# A nanobody against a DUF3870 domain-containing protein

The starting design was a 117-residue nanobody (VHH) that set all three CDR loops against a DUF3870 domain-containing protein from Bacillota. Every structure and binding effect described here was computed, and none was measured.

Target sequence: MKTLIVAGHARLPGGMAAKSLYETITITAEVDRKYGVIIEASCTLATEHARTYFSSLLKGYSLQDGLEEPLEEIRTRYLGKAGNALESALKDLYKQYQQVNS

Starting nanobody: QVQLVESGGGLVQAGDSLRLSCAASGRLSRIHLYGWFRQAPGKERERVASIITLGGSTDYADSVKGRFTISRDNAKRTLYLQMNTLKPEDTAVYYCAAGPLYEFDYWGQGTQVTVSS

Numbering is sequential along each chain, not by an antibody scheme. In CDR1, R30 hydrogen-bonded to the backbone of target S56, L57 and K59, while H32 bonded to the backbone of target G60 and lay against V37. R27 and R30 both formed salt bridges with target E73. In CDR2, I52 and L54 rested on target Y35. In CDR3, L101 covered target D32, Y35 and V37, and Y102 hydrogen-bonded to that same aspartate.

Each trial changed the nanobody and was compared with the reference, the best design up to that point.

## CDR2 and the edge of CDR1

Trial 1 made G55T in CDR2, and the model suggested that this left affinity far lower than before. The glycine had no lasting target contact, and the threonine variant could not be placed reliably. A β-branched residue may have strained the loop, but no contacts were available to explain the loss.

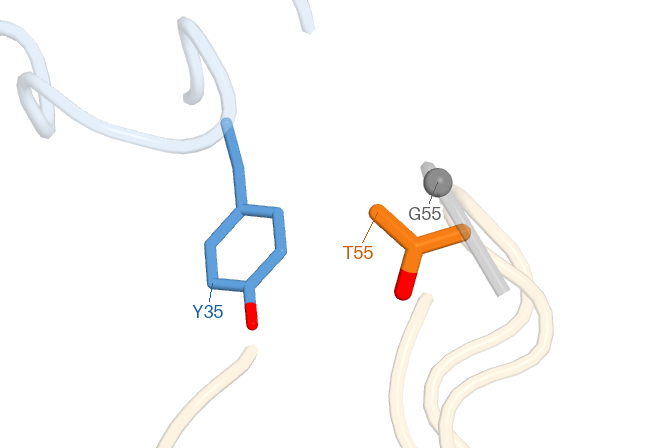
G55T near target Y35, with the old side chain gray, the new one orange and target residues blue. Throughout, dashed lines are the polar contacts of just the one model drawn; some don't hold up in repeat predictions, and the text doesn't count them.

Trial 2 combined R27W in CDR1 with L54Y in CDR2, a pair that appeared to disfavor binding in the model. W27 gave up the salt bridge to target E73 for a hydrogen bond to Y61 and contact with E69. Y54 kept target Y35 and exchanged S62 for V37. Binder S29 and R30 also lost polar contacts, so the bulky rings may have unsettled CDR1.

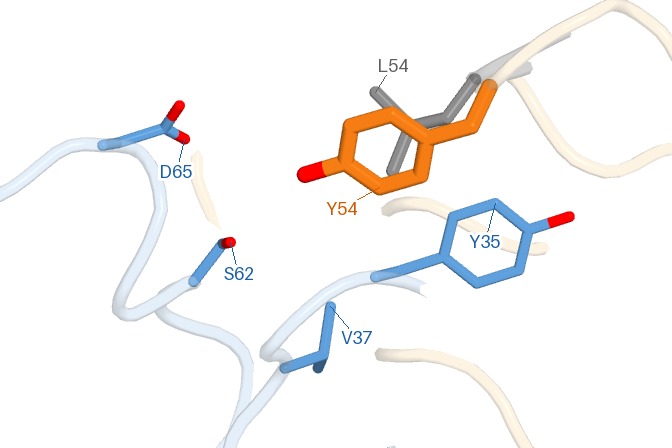
L54Y with target Y35, V37, S62 and D65, the old binder overlaid on the new pose.

Trial 3 tried R27V with L54M, which basically moved predicted binding nowhere. V27 made no persistent contact, and M54 still leaned on target Y35. Both CDR1 salt bridges to target E73 disappeared while CDR3 picked up some packing, suggesting that those bridges were replaceable. The starting design remained the reference.

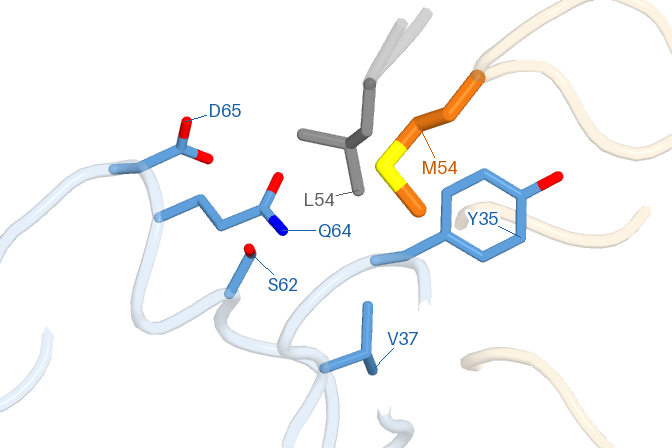
L54M among target Y35, V37, S62, Q64 and D65.

## The centers of CDR1 and CDR3

Trial 4 introduced Y102H in CDR3, and the predicted consequence was weakened binding. The tyrosine had lain against target M1 and hydrogen-bonded to D32, whereas histidine only grazed D32. The shorter ring probably could not put a donor where the hydroxyl had been.

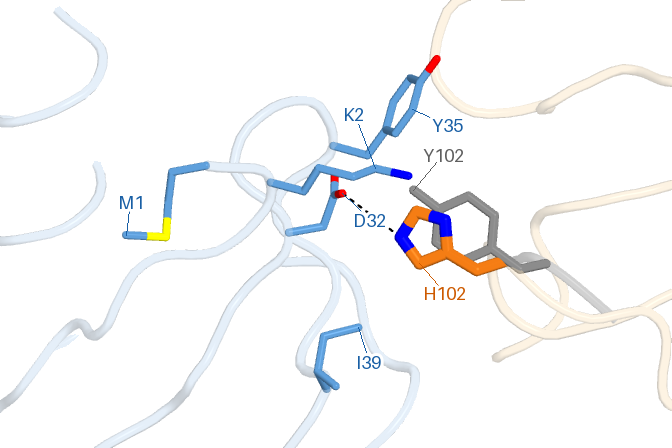
Y102H beside target M1, K2, D32, Y35 and I39.

In trial 5, the variant with R30Q and Y102N showed much poorer predicted binding. No dependable pose emerged. Both amides can donate hydrogen bonds, but glutamine lacks the arginine's reach toward the target backbone, and asparagine lacks the tyrosine's ring and length. The two effects could not be separated.

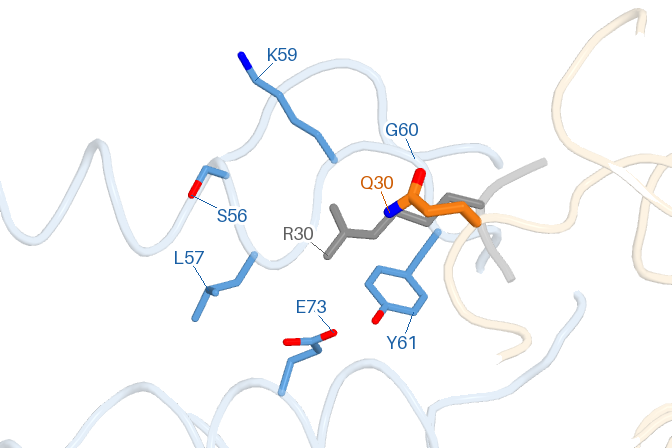
R30Q with target S56, L57, K59, G60, Y61 and E73.

Trial 6 tested R30H alone, and the model put affinity lower than before, again without a trustworthy pose. Target S56 and L57 lie at the end of a helix, where exposed backbone carbonyls suit a long, positively charged donor. Histidine, shorter and mostly neutral, was presumably a poor substitute.

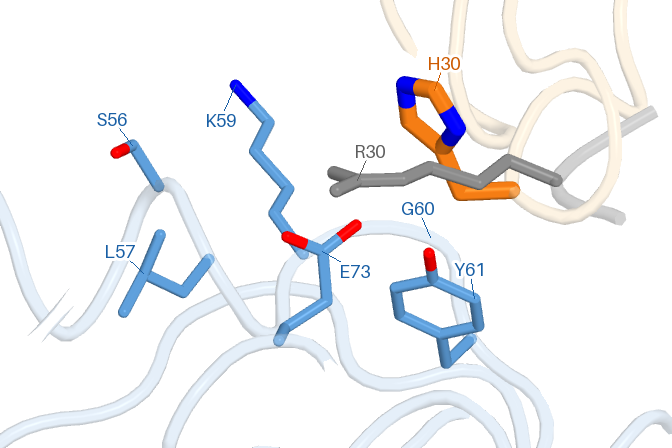
R30H with target S56, L57, K59, G60, Y61 and E73.

Trial 7 paired H32Y with Y102F, which together appeared to disfavor predicted binding strongly. The complex was too uncertain to read. Tyrosine may have been too large for the histidine's place by target V37 and G60, and phenylalanine has no hydroxyl to offer target D32. Either could have been responsible.

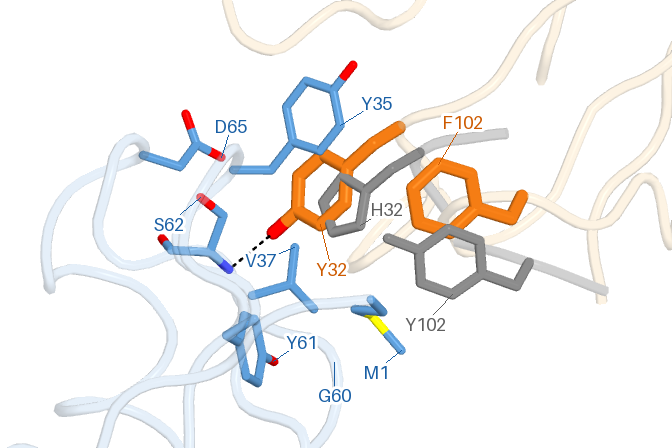
H32Y and Y102F with target M1, Y35, V37, G60 and Y61.

## Around target Y35

Trial 8 made S57D in CDR2, which pushed predicted binding upward. The serine had only brushed target Y35, but the aspartate hydrogen-bonded to it and formed a salt bridge with target K34. A carboxylate suits this pairing of a lysine and a tyrosine hydroxyl. Binder P100 and Y102 also gained packing, although R30 let go of target E73. S57D was carried forward in the new reference.

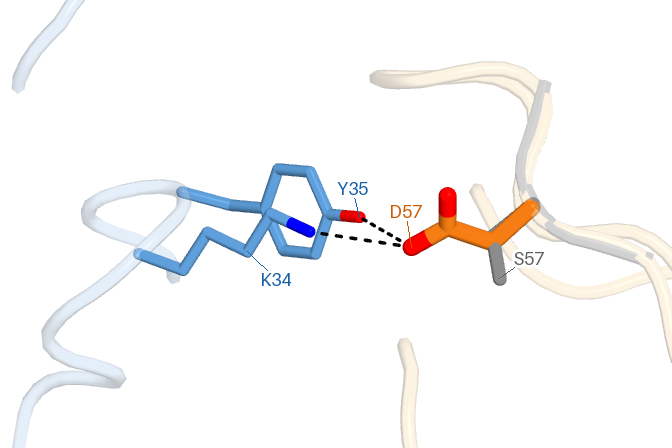
S57D with target K34 and Y35, the old binder overlaid on the new pose.

Trial 9 combined S29T in CDR1 with L101V in CDR3, and the computed consequence was weaker binding. T29 touched target E69 without the serine's hydrogen bond. L101 had by now spanned target D32, Y35, V37 and I39, but valine reached only Y35. Binder H32, P100 and E103 lost contacts too. An underfilled hydrophobic patch was a plausible cause, though S29T may have contributed.

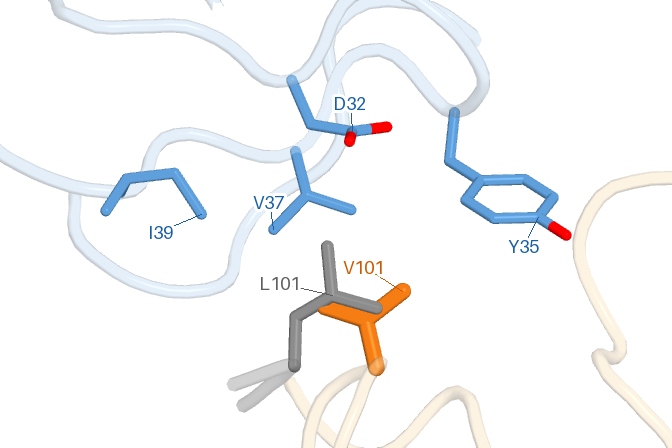
L101V over target D32, Y35, V37 and I39.

Trial 10 returned to G55T, now alongside D57, and the variant showed poorer predicted binding. Threonine pressed against target Y35, which glycine had scarcely met. However, binder P100 lost target K59, and Y102 lost its packing with target D32 and I39. The local gain seemed to come at the expense of CDR3.

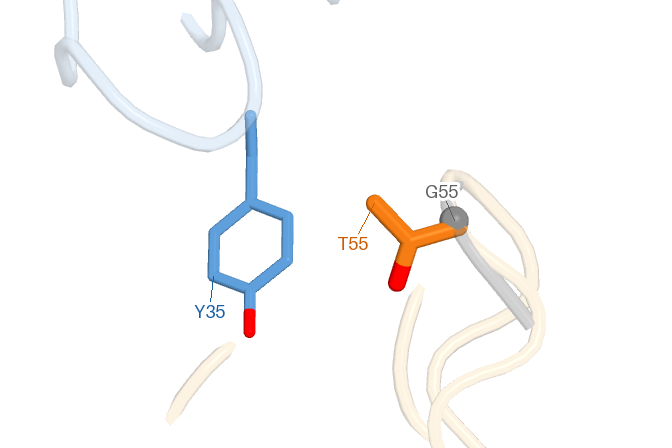
G55T against target Y35, the old binder overlaid on the new pose.

## The target's K59 loop and D32 patch

Trial 11 made R30N and Y102I, and the model suggested that affinity fell. N30 kept target G60, Y61 and the backbone bond to K59, but no longer reached S56 or L57. I102 retained target M1 and I39 while losing T3 and D32. Each position thus kept some packing but shed hydrogen bonding.

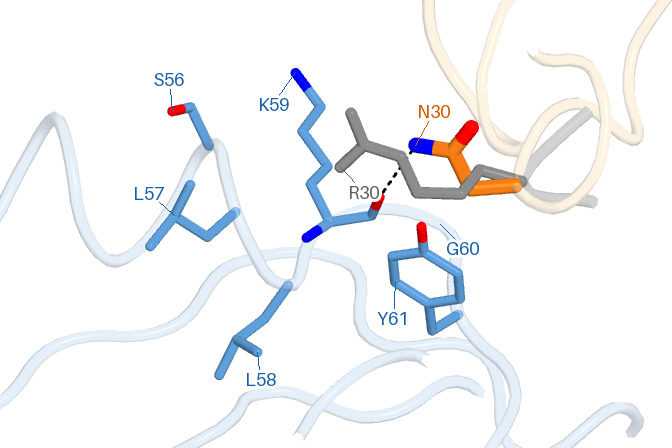
R30N along target S56 to Y61.

In trial 12, R30V taken on its own appeared to disfavor binding in the model. Valine still sat against target G60 and Y61 but could make none of the arginine's backbone hydrogen bonds, and CDR3 packing loosened as well. This argued that position 30 needed the guanidinium group as well as a nonpolar stem.

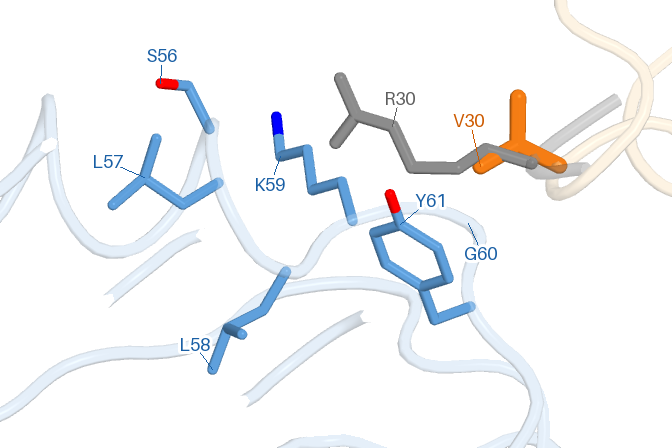
R30V along target S56 to Y61.

Trial 13 joined S29N to Y102M and drove predicted binding sharply downward. N29 preserved the hydrogen bond to target E69. M102, like the isoleucine before it, held target M1 and I39 but lost T3 and D32. The contacts pointed to position 102, though they neither cleared S29N nor fully explained the size of the drop.

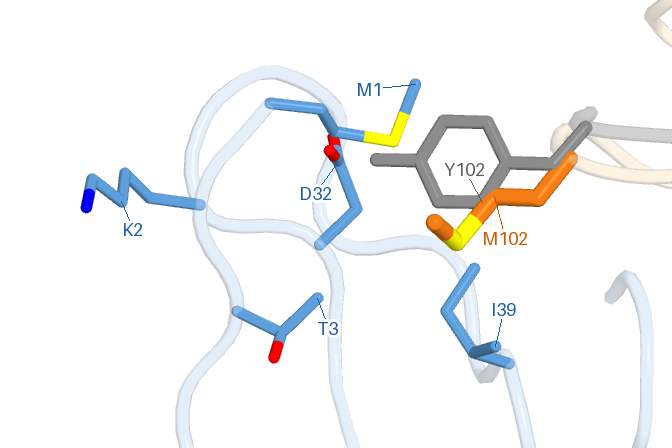
Y102M with target M1, K2, T3, D32 and I39.

Trial 14 changed neighbors in CDR3, Y102F and E103W, and the expected consequence was greatly weakened binding. F102 kept only target M1. E103 had formed a salt bridge with target K59, whereas tryptophan found no stable partner. CDR1 regained some contacts, apparently too little to offset the lost polar links.

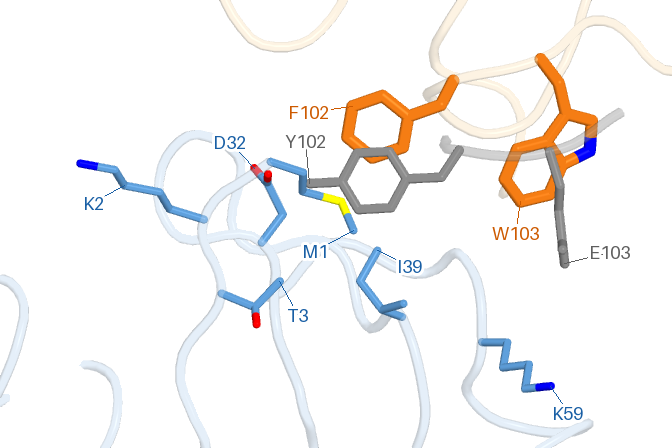
Y102F and E103W with target M1, K2, T3, D32, I39 and K59.

## Across the three loops

In trial 15, the variant with D57S and F104Y showed poorer predicted binding. Restoring serine removed the salt bridge to target K34 and the hydrogen bond to Y35. Neither ring at CDR3 position 104 engaged the target consistently, so the lost carboxylate was the likelier cause, in keeping with trial 8.

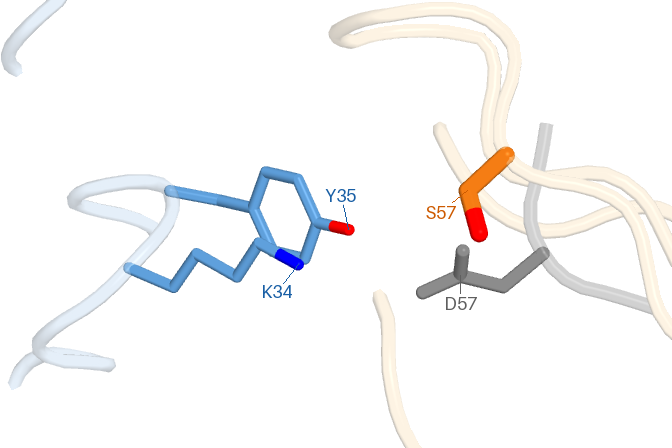
D57S beside target K34 and Y35.

Trial 16 made P100V in CDR3, and the model suggested that it left affinity higher than before. Proline had touched target K59, and valine extended that contact to G60, although binder E103 lost its salt bridge to K59. The branched side chain may have fitted the target loop more closely, or removing proline may have relaxed CDR3. P100V joined S57D in the reference.

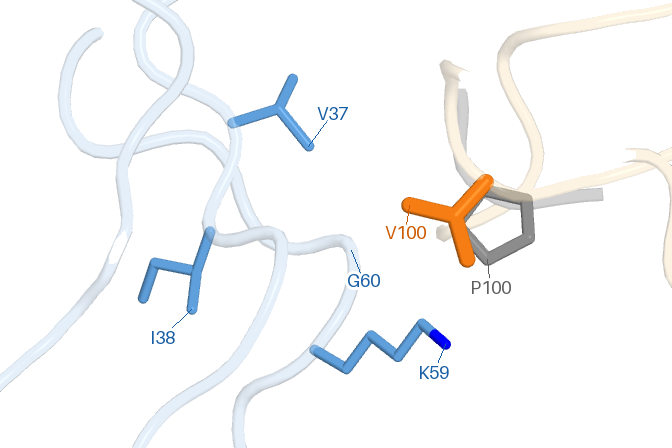
P100V with target V37, I38, K59 and G60.

In trial 17, R27K by itself appeared binding-neutral in the model. Lysine kept the salt bridge to target E73 without the arginine's close approach to the like-charged target R77. Relieving that possible repulsion brought no clear benefit, and R27 was retained.

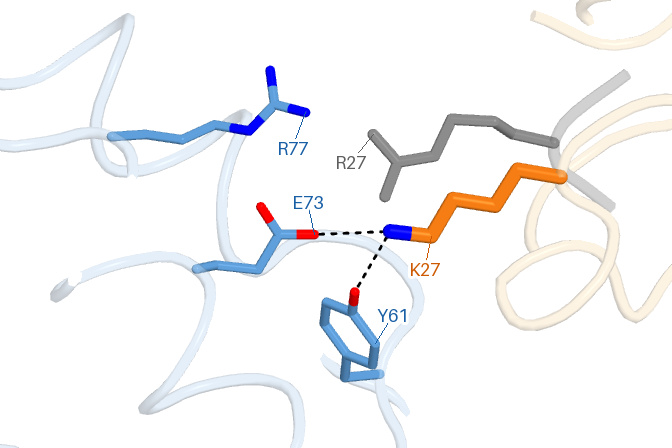
R27K near target Y61, E73 and R77.

Trial 18 introduced L101Y, which pushed predicted binding steeply downward. Leucine had fitted across target D32, Y35, V37 and I39, while the tyrosine variant yielded no convincing placement. The large, rigid ring may not have fitted. Together with the reduced reach of valine in trial 9, this hinted at a narrow size preference.

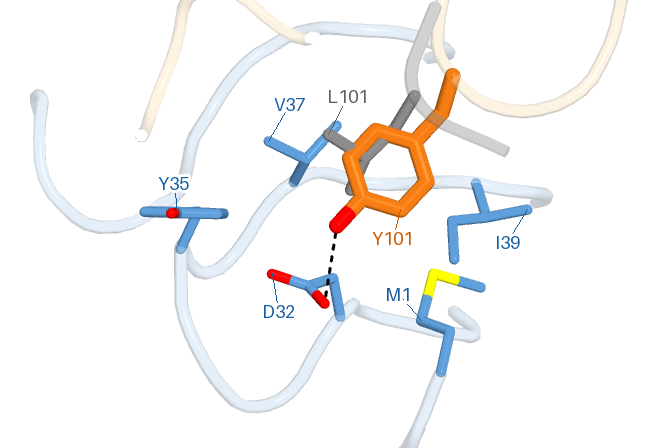
L101Y with target M1, D32, Y35, V37 and I39.

Trial 19 combined L54I and G55D in CDR2, and the predicted consequence was strengthened binding. I54 rested on target Y35 as leucine had. D55 lay against that ring, hydrogen-bonded to it and formed a salt bridge with target K34, taking over both polar contacts from binder D57. Position 55 therefore did not strictly require glycine, and unlike threonine, aspartate offered a complementary charge. It may have been better placed than D57, but its effect was not separated from L54I. Both changes were kept.

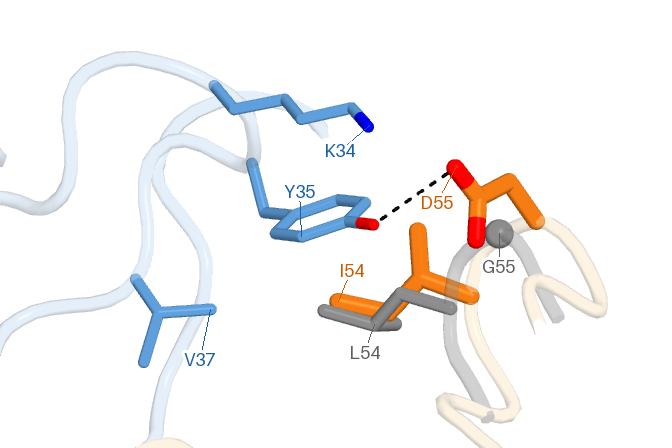
L54I and G55D with target K34, Y35 and V37.

## What the target wants from a binder

The best design overall carried L54I, G55D, S57D and P100V. Its interface was modelled with confidence, and its predicted binding was far better than that of the start.

Final nanobody: QVQLVESGGGLVQAGDSLRLSCAASGRLSRIHLYGWFRQAPGKERERVASIITIDGDTDYADSVKGRFTISRDNAKRTLYLQMNTLKPEDTAVYYCAAGVLYEFDYWGQGTQVTVSS

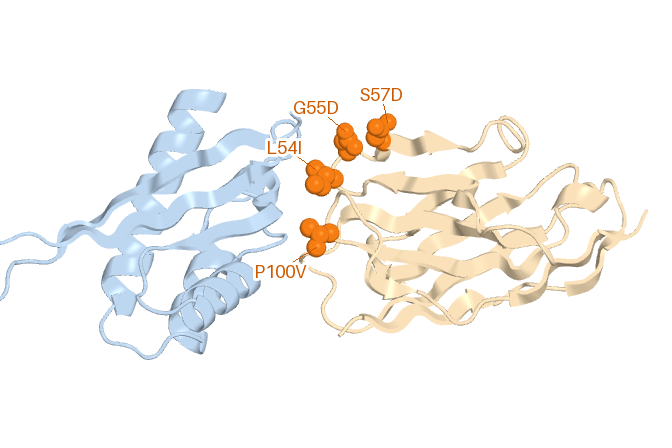
The final complex, with the target pale blue, the binder pale orange and the side chains that differ from the start as orange spheres.

The predictions favored arginine at binder position 30, bonding to the backbone of target S56, L57 and K59, and tyrosine at 102, bonding to target D32 while packing nearby. Every design that replaced either fared worse. Between them, they favored leucine at 101 on the target's Y35, V37 and I39 patch and a compact valine at 100 against target K59. H32 kept its hold on target V37 and G60, though it was never changed alone.

In CDR2, the predictions favored aliphatic residues at 52 and 54 on target Y35, and an aspartate within reach of target K34 and Y35, supplied from 57 or, in the final design, from 55. Position 27 was more tolerant, and salt bridges to target E73 seemed optional. The changes to avoid were threonine at 55, tyrosine at 101, and any that kept some packing at 30 or 102 while surrendering the hydrogen bonds.